Substitutions in an antibody Fv against a bacterial cytoplasmic protein

The surface covered by this antibody Fv, on a bacterial cytoplasmic protein, consisted of aromatic side chains and prolines from neighboring helices and loops, together with a loop lysine. Nothing was tested at the bench, so all structures and binding outcomes here are computed predictions.

Target sequence: MDPTLIKAAINQVMPFGKYAGRRLFHLPEPYLVWFHKQGFPESKLGEQLALMYEIKLNGLESVVEPLLDDD

Starting Fv: VH: QVQLVQSGAEVKKPGASVKVSCKASGYTSFDYLINWMRQAPGQGLEWMGWIDNDDGDTTYADKFQGRVTFTLDTSISTAYMELSRLRSDDTAVYYCARDDFGAYGILEYWGQGTLVTVSS VL: DVVMTQSPLSLPVTLGQPASISCRSSQSFLNPNVPTPVHWYLQKPGQSPQLLIYLVSNRFSGVPDRFSGSGSGTDFTLKISRVEAEDVGVYYCMQLSGPPSTFGQGTKLEIK

In silico complex, binder last:
């Protein structure tokens, strides 16, 4: 996995829905599971959501957390 | 299967308040928004706002701001809409509907509607 | 607020003929990162609205394949390839790009 792509994904701000304004790292797992069931959007954002889903599925939050930007 | 069951019809006088309930049953362990709509006789659907079942956060349409209040009783899976200072043009069928996870505004599950009649 | 404008508002149709309902939004839904949040509902006489089409073109479960949706930007269309008696009712388009959610005025479909 490319660390640059991981860093971009976890720091991406959600642009729509109930959790708009949150970084993808902070999206609840059930929300990402719901997107997986519905199909991720066919976009760069959709790819980033899918990556965040995989991070949570594999329990890798603590591994990627140091890549979060400061507010 | 998610079902939304609303309270029964109400007849009110101008100036009164009404409180409509919307009880969810079935599979309910996920986050969702309860939306409230109304439909005056012979008219179209009008969105009134929503309440988040997770934290009780509310959003009201500007037209109803200050007159409508949404609340929850999570212990009985019930949402409430209270509309105050009723006028005759508040006569309508009031609907609740559920938007799972609040992602796209898809209202898959609707209550049966509650007729509120406001007359002197 | 995003205004959704439907046409026609009244649609008398002969059984077995096609029907088409237009919905135009006052703002464009062209964000490539956001699926277009336009949905179609049918309210049959005496019933609550029911979902037909979500996200422009996706048919909800149990909806017959004679119903289809299309569109992009500001222009959206619901089509019925062959109208049946059970299709009578009022059709609404709806959007939620962000609060407030708004509905079109409704299109009343009747058999003539």
């Amino acid at each position: 996995m490319d660390p640059t792509l991981i860093k971009a994904a976890i720091n991406q701000v959600m642009p729509f829905g109930k959790y708009a304004g949150r970084r993808l790292f902070h999206l609840p797992e059930p929300y990402l599971v719901w997107f997986h069931k519905q199909g991720f959007p066919e976009s760069k954002l959709g790819e980033q959501l899918a990556l965040m889903y995989e991070i949570k599925l594999n329990g890798l939050e603590s591994v990627v957390e140091p890549l979060l930007d400061d507010d | 299967q998610v079902q939304l069951v609303q309270s029964g019809a109400e007849v009110k006088k101008p100036g009164a308040s009404v409180k409509v309930s919307c009880k969810a049953s079935g599979y309910t362990s996920f986050d969702y928004l309860i939306n409230w709509m109304r439909q005056a006789p012979g008219q179209g659907l009008e969105w009134m706002g929503w309440i988040d079942n997770d934290d009780g956060d509310t959003t009201y349409a500007d037209k109803f701001q200050g007159r409508v209040t949404f609340t929850l009783d999570t212990s009985i899976s019930t949402a409430y809409m209270e509309l105050s200072r009723l006028r005759s043009d508040d006569t309508a069928v009031y609907y609740c509907a559920r938007d799972d996870f609040g992602a796209y505004g898809i209202l898959e599950y609707w209550g049966q509607g509650t007729l509120v009649t406001v007359s002197s | 607020d995003v205004v959704m404008t439907q046409s026609p508002l009244s649609l008398p149709v002969t059984l077995g003929q096609p029907a088409s309902i237009s919905c135009r939004s006052s703002q464009s839904f062209l964000n490539p990162n956001v699926p277009t949040p336009v949905h179609w509902y049918l309210q049959k006489p005496g019933q609550s609205p029911q979902l037909l089409i979500y996200l422009v073109s996706n048919r909800f479960s149990g909806v017959p394949d004679r119903f289809s949706g299309s569109g992009s930007g500001t222009d959206f269309t619901l089509k019925i390839s062959r109208v049946e008696a059970e299709d009578v009712g009022v059709y609404y388009c709806m959007q939620l790009s962000g609060p407030p959610s708004t509905f079109g005025q409704g299109t009343k479909l009747e058999i003539k």

Residues were numbered sequentially along each chain, without an antibody numbering scheme. At the start, heavy-chain Asp31 and Asp52 formed salt bridges with target Lys18, whose backbone hydrogen-bonded to heavy-chain Gly102. Heavy-chain Phe101, Ala103 and Tyr104, in CDR-H3, lay across target Phe16, Tyr31, Trp34 and Phe35, and light-chain Val34 and Pro35 also met target Phe16. Each mutant was built from and compared with the baseline, the best design up to that point.

The first mutant had glutamate in place of heavy-chain Leu33, aspartate in place of heavy-chain Gly102 and isoleucine in place of light-chain Asn33, and predicted binding was about unchanged. Both acids formed salt bridges with target Lys18, and the isoleucine packed against target Phe16 and Pro41, where asparagine had made only glancing contacts. The Fv also sat differently on the target. The added contacts brought no net gain, and the starting design remained the baseline.

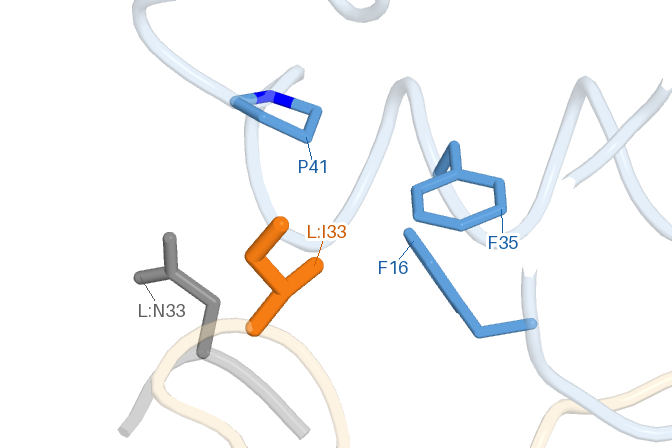
Isoleucine (orange) in place of light-chain Asn33 (gray), with target Phe16, Phe35 and Pro41 in blue and the old binder overlaid on the new pose. Each close-up shows one of several predicted models, with close polar atoms joined by dashes; a bond that most other predictions lack is treated as absent in the text.

Methionine in place of heavy-chain Tyr104 was predicted to weaken binding. The tyrosine had rested against target Phe16, Trp34 and Phe35, whereas the mutant could not be placed reliably. A flexible chain may be a poor substitute for a flat ring among these aromatics.

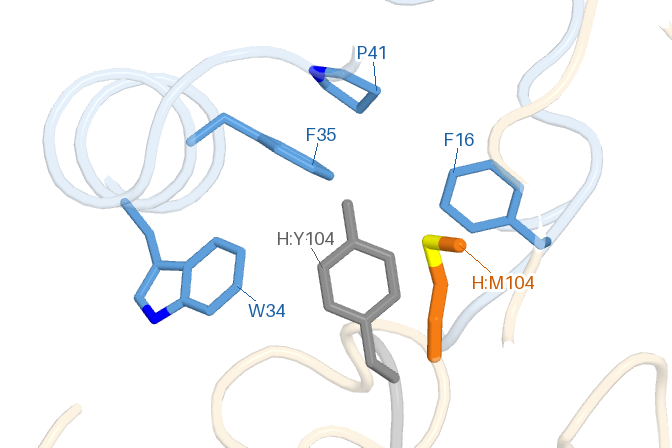
Methionine in place of heavy-chain Tyr104, with target Phe16, Trp34, Phe35 and Pro41.

Isoleucine in place of heavy-chain Tyr104, threonine in place of light-chain Asn33 and tyrosine in place of light-chain Pro35 were together computed to be unfavorable. The original tyrosine and proline had both packed against target Phe16, so their loss was a plausible cause. With no trustworthy structure and three simultaneous changes, none could be singled out.

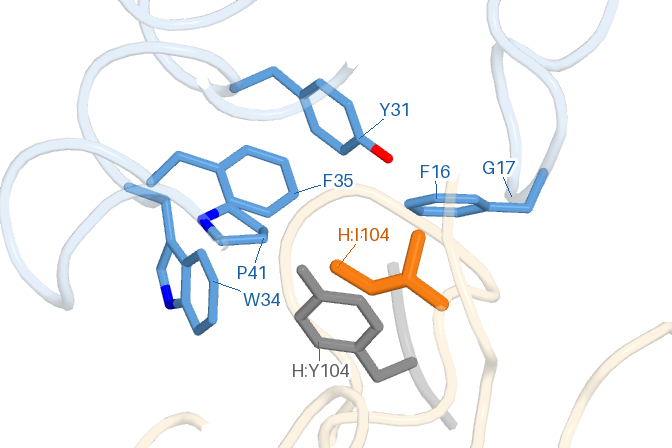
Isoleucine in place of heavy-chain Tyr104, with target Phe16, Tyr31, Trp34 and Phe35.

With asparagine in place of heavy-chain Asp31, serine in place of light-chain Pro99 and threonine in place of light-chain Pro100, predicted binding was stronger. The asparagine only grazed target Lys18, giving up the salt bridge and a hydrogen bond to target Tyr19. Neither proline had kept contact with the target; the serine brushed target Gly17 and Ala20, and the threonine made no lasting contact. Elsewhere, heavy-chain Trp50 gained packing against target Lys18, heavy-chain Gly102 a backbone hydrogen bond to target Tyr31, and heavy-chain Ala103 contact with target Phe35. The loops may have settled better, though no single substitution could be credited. All three entered the baseline.

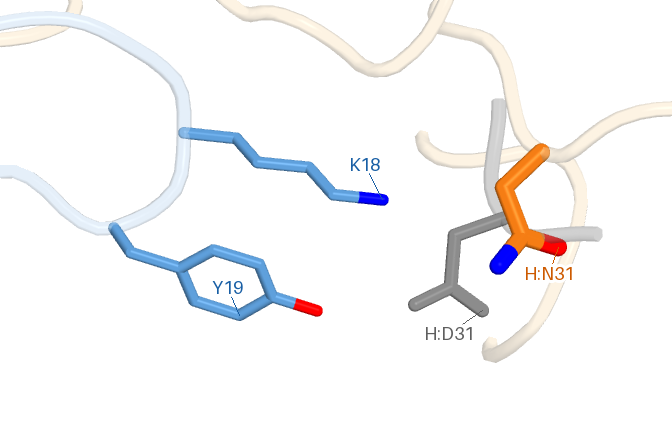
Asparagine in place of heavy-chain Asp31, with target Lys18 and Tyr19.

Aspartate in place of light-chain Asn33 gave weaker predicted binding. The asparagine had packed against target Lys44 and shared a backbone hydrogen bond with target Leu45; aspartate bonded to target Ser43 and Lys44 instead. Heavy-chain Gly102 lost its bond to target Tyr31, and light-chain Leu96 left target Phe16, suggesting that the local rearrangement unsettled the wider interface.

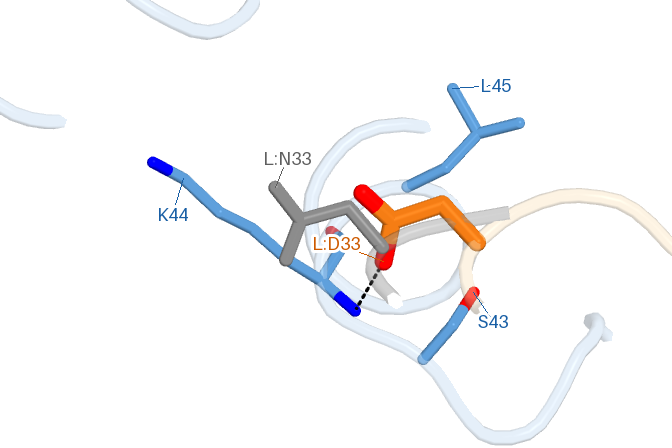
Aspartate in place of light-chain Asn33, with target Ser43, Lys44 and Leu45.

Valine in place of heavy-chain Gly102 was computed to be unfavorable. It packed against target Tyr31 but lacked glycine's backbone hydrogen bonds to that residue and target Lys18. Heavy-chain Phe101 and Tyr104 also lost some aromatic packing. New CDR-H2 contacts with target Lys18, including a salt bridge from heavy-chain Asp55, apparently did not compensate.

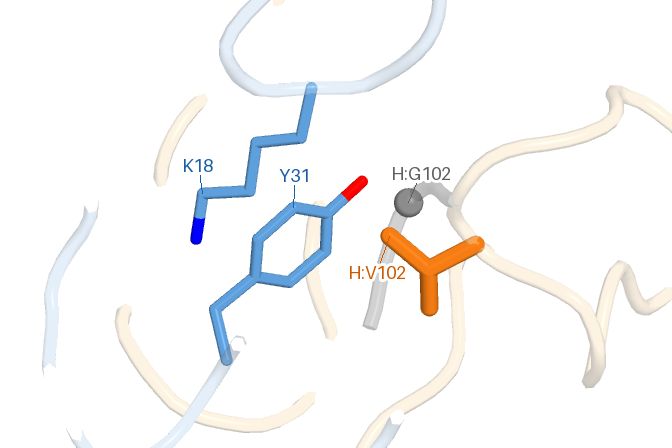
Valine in place of heavy-chain Gly102, with target Lys18 and Tyr31.

Glutamate in place of heavy-chain Gly102 was predicted to weaken binding greatly. No dependable structure showed what became of glycine's hydrogen bonds. A long, charged side chain may fit poorly beside the target aromatics, although the shorter aspartate had been tolerated alongside other substitutions and in a different pose.

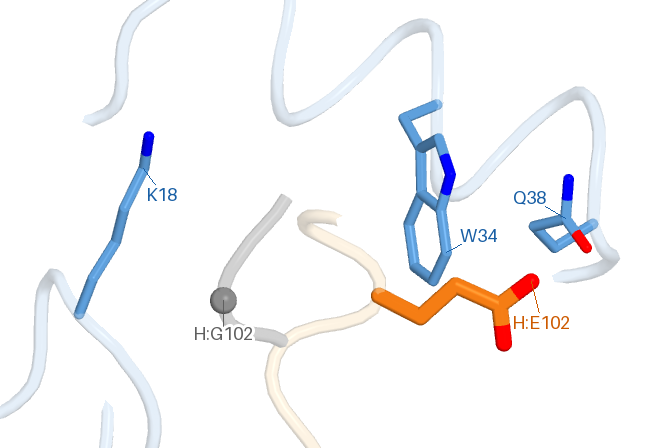
Glutamate in place of heavy-chain Gly102, overlaid on the earlier pose, with target Lys18, Trp34 and Gln38.

With glutamate in place of heavy-chain Tyr104, predicted binding was much weaker. The mutant's placement was uncertain. It probably suffered both from losing the ring against target Phe16, Trp34 and Phe35 and from presenting a charge to that nonpolar patch.

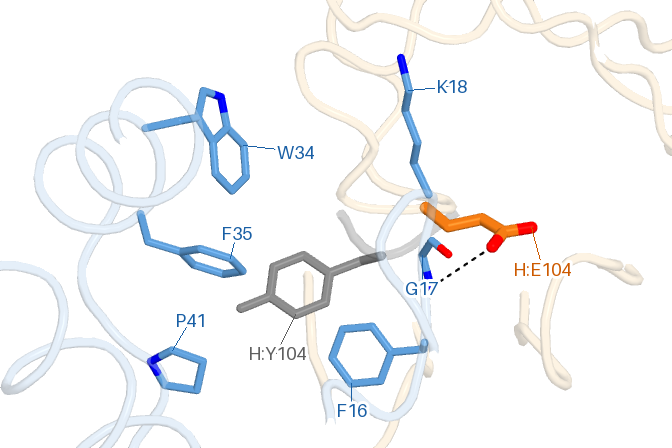
Glutamate in place of heavy-chain Tyr104, with target Phe16, Lys18, Trp34 and Phe35.

Leucine in place of light-chain Ser97 was predicted to strengthen binding. Neither residue touched the target consistently, so the contacts did not explain the gain; an effect on the shape of CDR-L3 was one possibility. The leucine was carried forward.

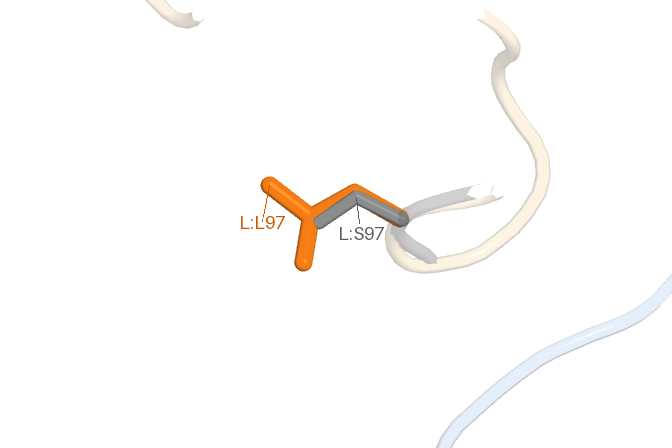
Leucine in place of light-chain Ser97, with no target residue near enough to draw.

Isoleucine in place of heavy-chain Tyr104, this time alone, was computed to be highly unfavorable. It kept contact with target Phe16 and Phe35 but traded target Trp34 for Tyr31. Light-chain Asn33 lost a backbone hydrogen bond to target Lys44, and light-chain Val34 parted from target Leu45. Hydrophobicity without tyrosine's shape seemed insufficient.

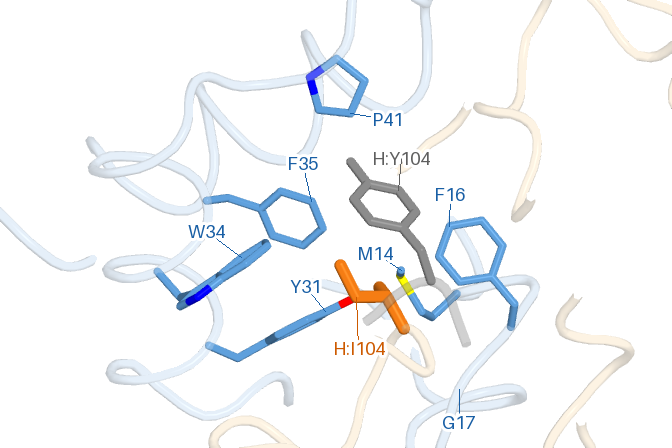
Isoleucine in place of heavy-chain Tyr104, with target Phe16, Tyr31, Trp34, Phe35 and Pro41.

A mutant with methionine in place of heavy-chain Asn31, tyrosine in place of heavy-chain Gly102 and leucine in place of light-chain Val34 had far weaker predicted binding. Methionine skimmed target Pro30, Tyr31 and Trp34 rather than Lys18. Tyrosine kept the backbone bond to target Lys18 but replaced the bond to target Tyr31 with packing, and leucine lost valine's contact with target Phe16. Their separate costs could not be resolved.

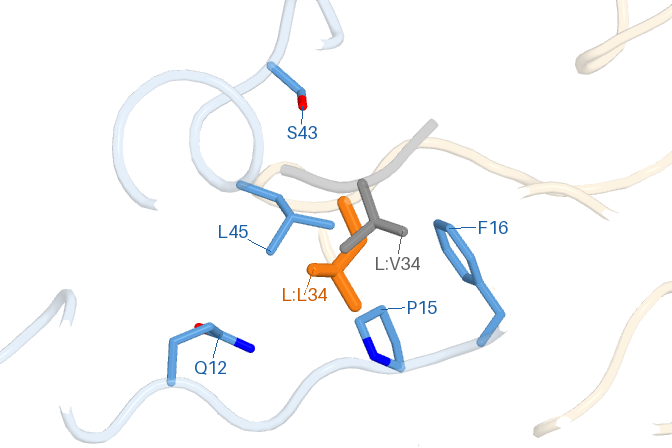
Leucine in place of light-chain Val34, with target Pro15, Phe16 and Leu45.

Phenylalanine in place of heavy-chain Ser29 made predicted binding much stronger. Neither side chain held a target contact, and packing was actually lost between heavy-chain Phe101 and target Pro30, heavy-chain Tyr104 and target Trp34, and light-chain Val34 and target Phe16. The contacts therefore left the gain unexplained. Antibodies often bury a hydrophobic residue here to support CDR-H1, and phenylalanine may have served that role. This mutant became the baseline.

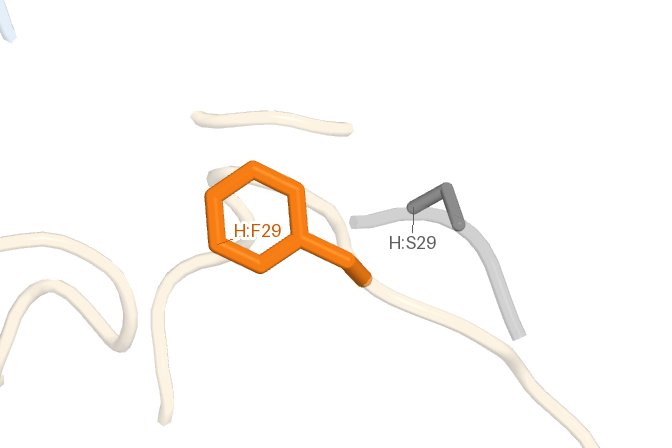
Phenylalanine in place of heavy-chain Ser29, with the old binder overlaid on the new pose and no target residue within drawing range.

Aspartate in place of heavy-chain Leu33 was predicted to weaken binding. It exchanged leucine's packing against target Lys18 for a salt bridge. Glutamate had formed such a bridge in the first mutant without a net benefit, so pairing charges here may not repay the cost of stripping water from an acid.

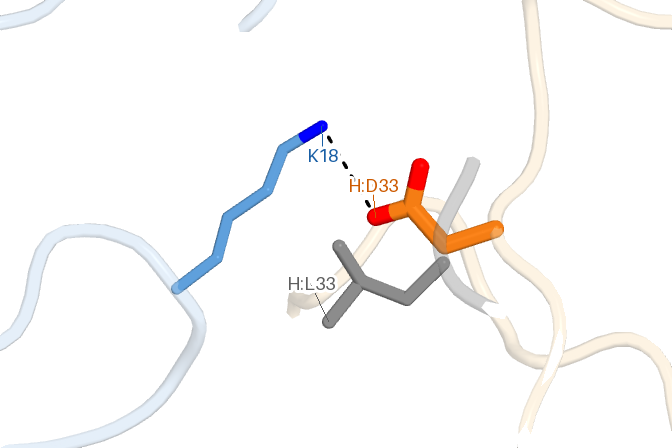
Aspartate in place of heavy-chain Leu33, with target Lys18.

Tryptophan in place of heavy-chain Tyr104 left predicted binding much weaker. Like tyrosine, it lay against target Phe16 and Phe35. However, heavy-chain Asp100 lost contact with target Trp34 and light-chain Pro35 with target Phe16, while other Fv residues moved onto those rings. The larger side chain may have forced a poorer arrangement around it.

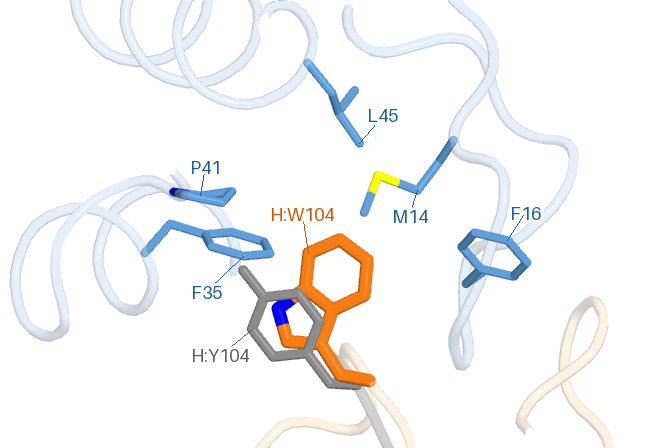
Tryptophan in place of heavy-chain Tyr104, with target Phe16, Phe35, Pro41 and Leu45.

Three heavy-chain substitutions, threonine in place of Phe30, glutamate in place of Ile106 and phenylalanine in place of Leu107, were jointly computed to be very unfavorable. None of these positions engaged the target steadily before or after, so contacts offered no explanation. Internal support for CDR-H1 or CDR-H3 may have been disturbed.

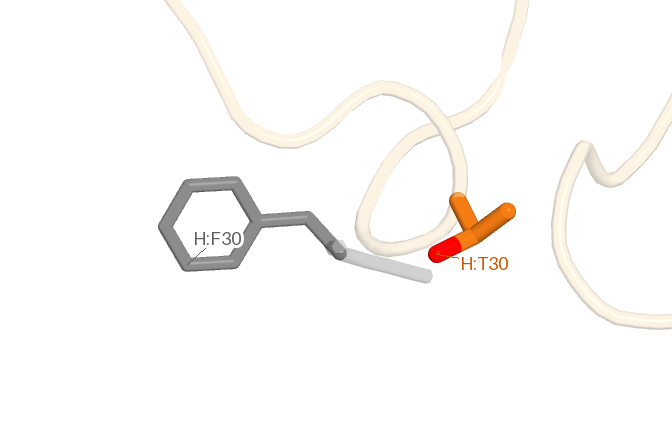
Threonine in place of heavy-chain Phe30, with the old binder overlaid on the new pose and no target residue close enough to show.

Valine in place of heavy-chain Phe101 was predicted to weaken binding sharply. Phenylalanine had spanned target Tyr31 and Trp34, whereas valine reached only the tryptophan. Although heavy-chain Tyr104 regained contact with target Trp34, this apparently could not make up for the missing ring.

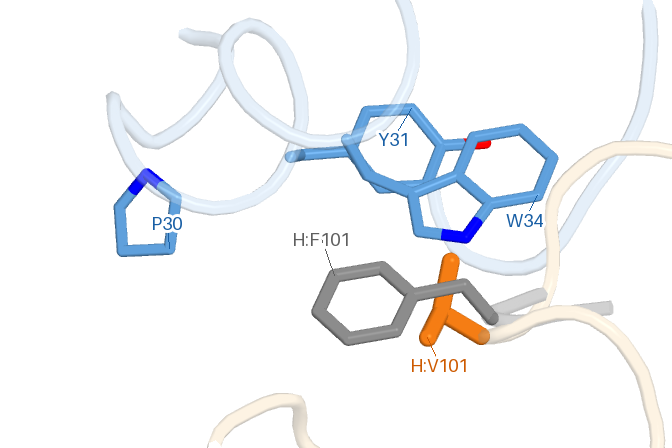
Valine in place of heavy-chain Phe101, with target Pro30, Tyr31 and Trp34.

The best design overall differed from the start by heavy-chain Phe29 and Asn31 and light-chain Leu97, Ser99 and Thr100. Its predicted binding was much stronger than that of the starting Fv, and its interface was modelled with confidence.

Final Fv: VH: QVQLVQSGAEVKKPGASVKVSCKASGYTFFNYLINWMRQAPGQGLEWMGWIDNDDGDTTYADKFQGRVTFTLDTSISTAYMELSRLRSDDTAVYYCARDDFGAYGILEYWGQGTLVTVSS VL: DVVMTQSPLSLPVTLGQPASISCRSSQSFLNPNVPTPVHWYLQKPGQSPQLLIYLVSNRFSGVPDRFSGSGSGTDFTLKISRVEAEDVGVYYCMQLLGSTSTFGQGTKLEIK

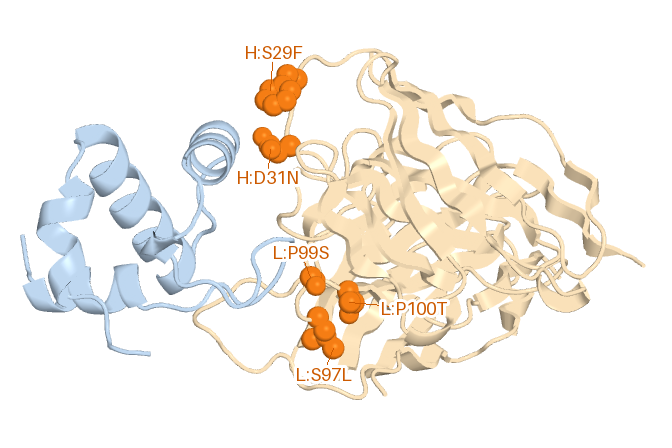
The whole final complex, with the target pale blue, the binder pale orange and side chains that differ from the start as orange spheres.

Against this target, the predictions favored a CDR-H3 with rings of the right size: heavy-chain Phe101 across target Tyr31 and Trp34, and heavy-chain Tyr104 against target Phe16 and Phe35. Between them they favored heavy-chain Gly102, whose backbone bonded to target Lys18 and Tyr31. In the best design, target Lys18 was held by packing from heavy-chain Leu33 and Trp50 and a salt bridge from heavy-chain Asp52. Neutral light-chain Asn33 bonded to the backbone of target Lys44 and Leu45, while compact, nonpolar light-chain Val34 and Pro35 covered target Pro15, Phe16, Pro41 and Leu45.

Outside the contact surface, the predictions favored hydrophobic heavy-chain Phe29 and light-chain Leu97, possibly as loop supports. They argued against aliphatic, acidic or larger replacements for heavy-chain Tyr104, a smaller residue at heavy-chain position 101, added bulk at heavy-chain position 102, and aspartate at position 33 of either chain. Extra salt bridges to target Lys18 never came with stronger predicted binding.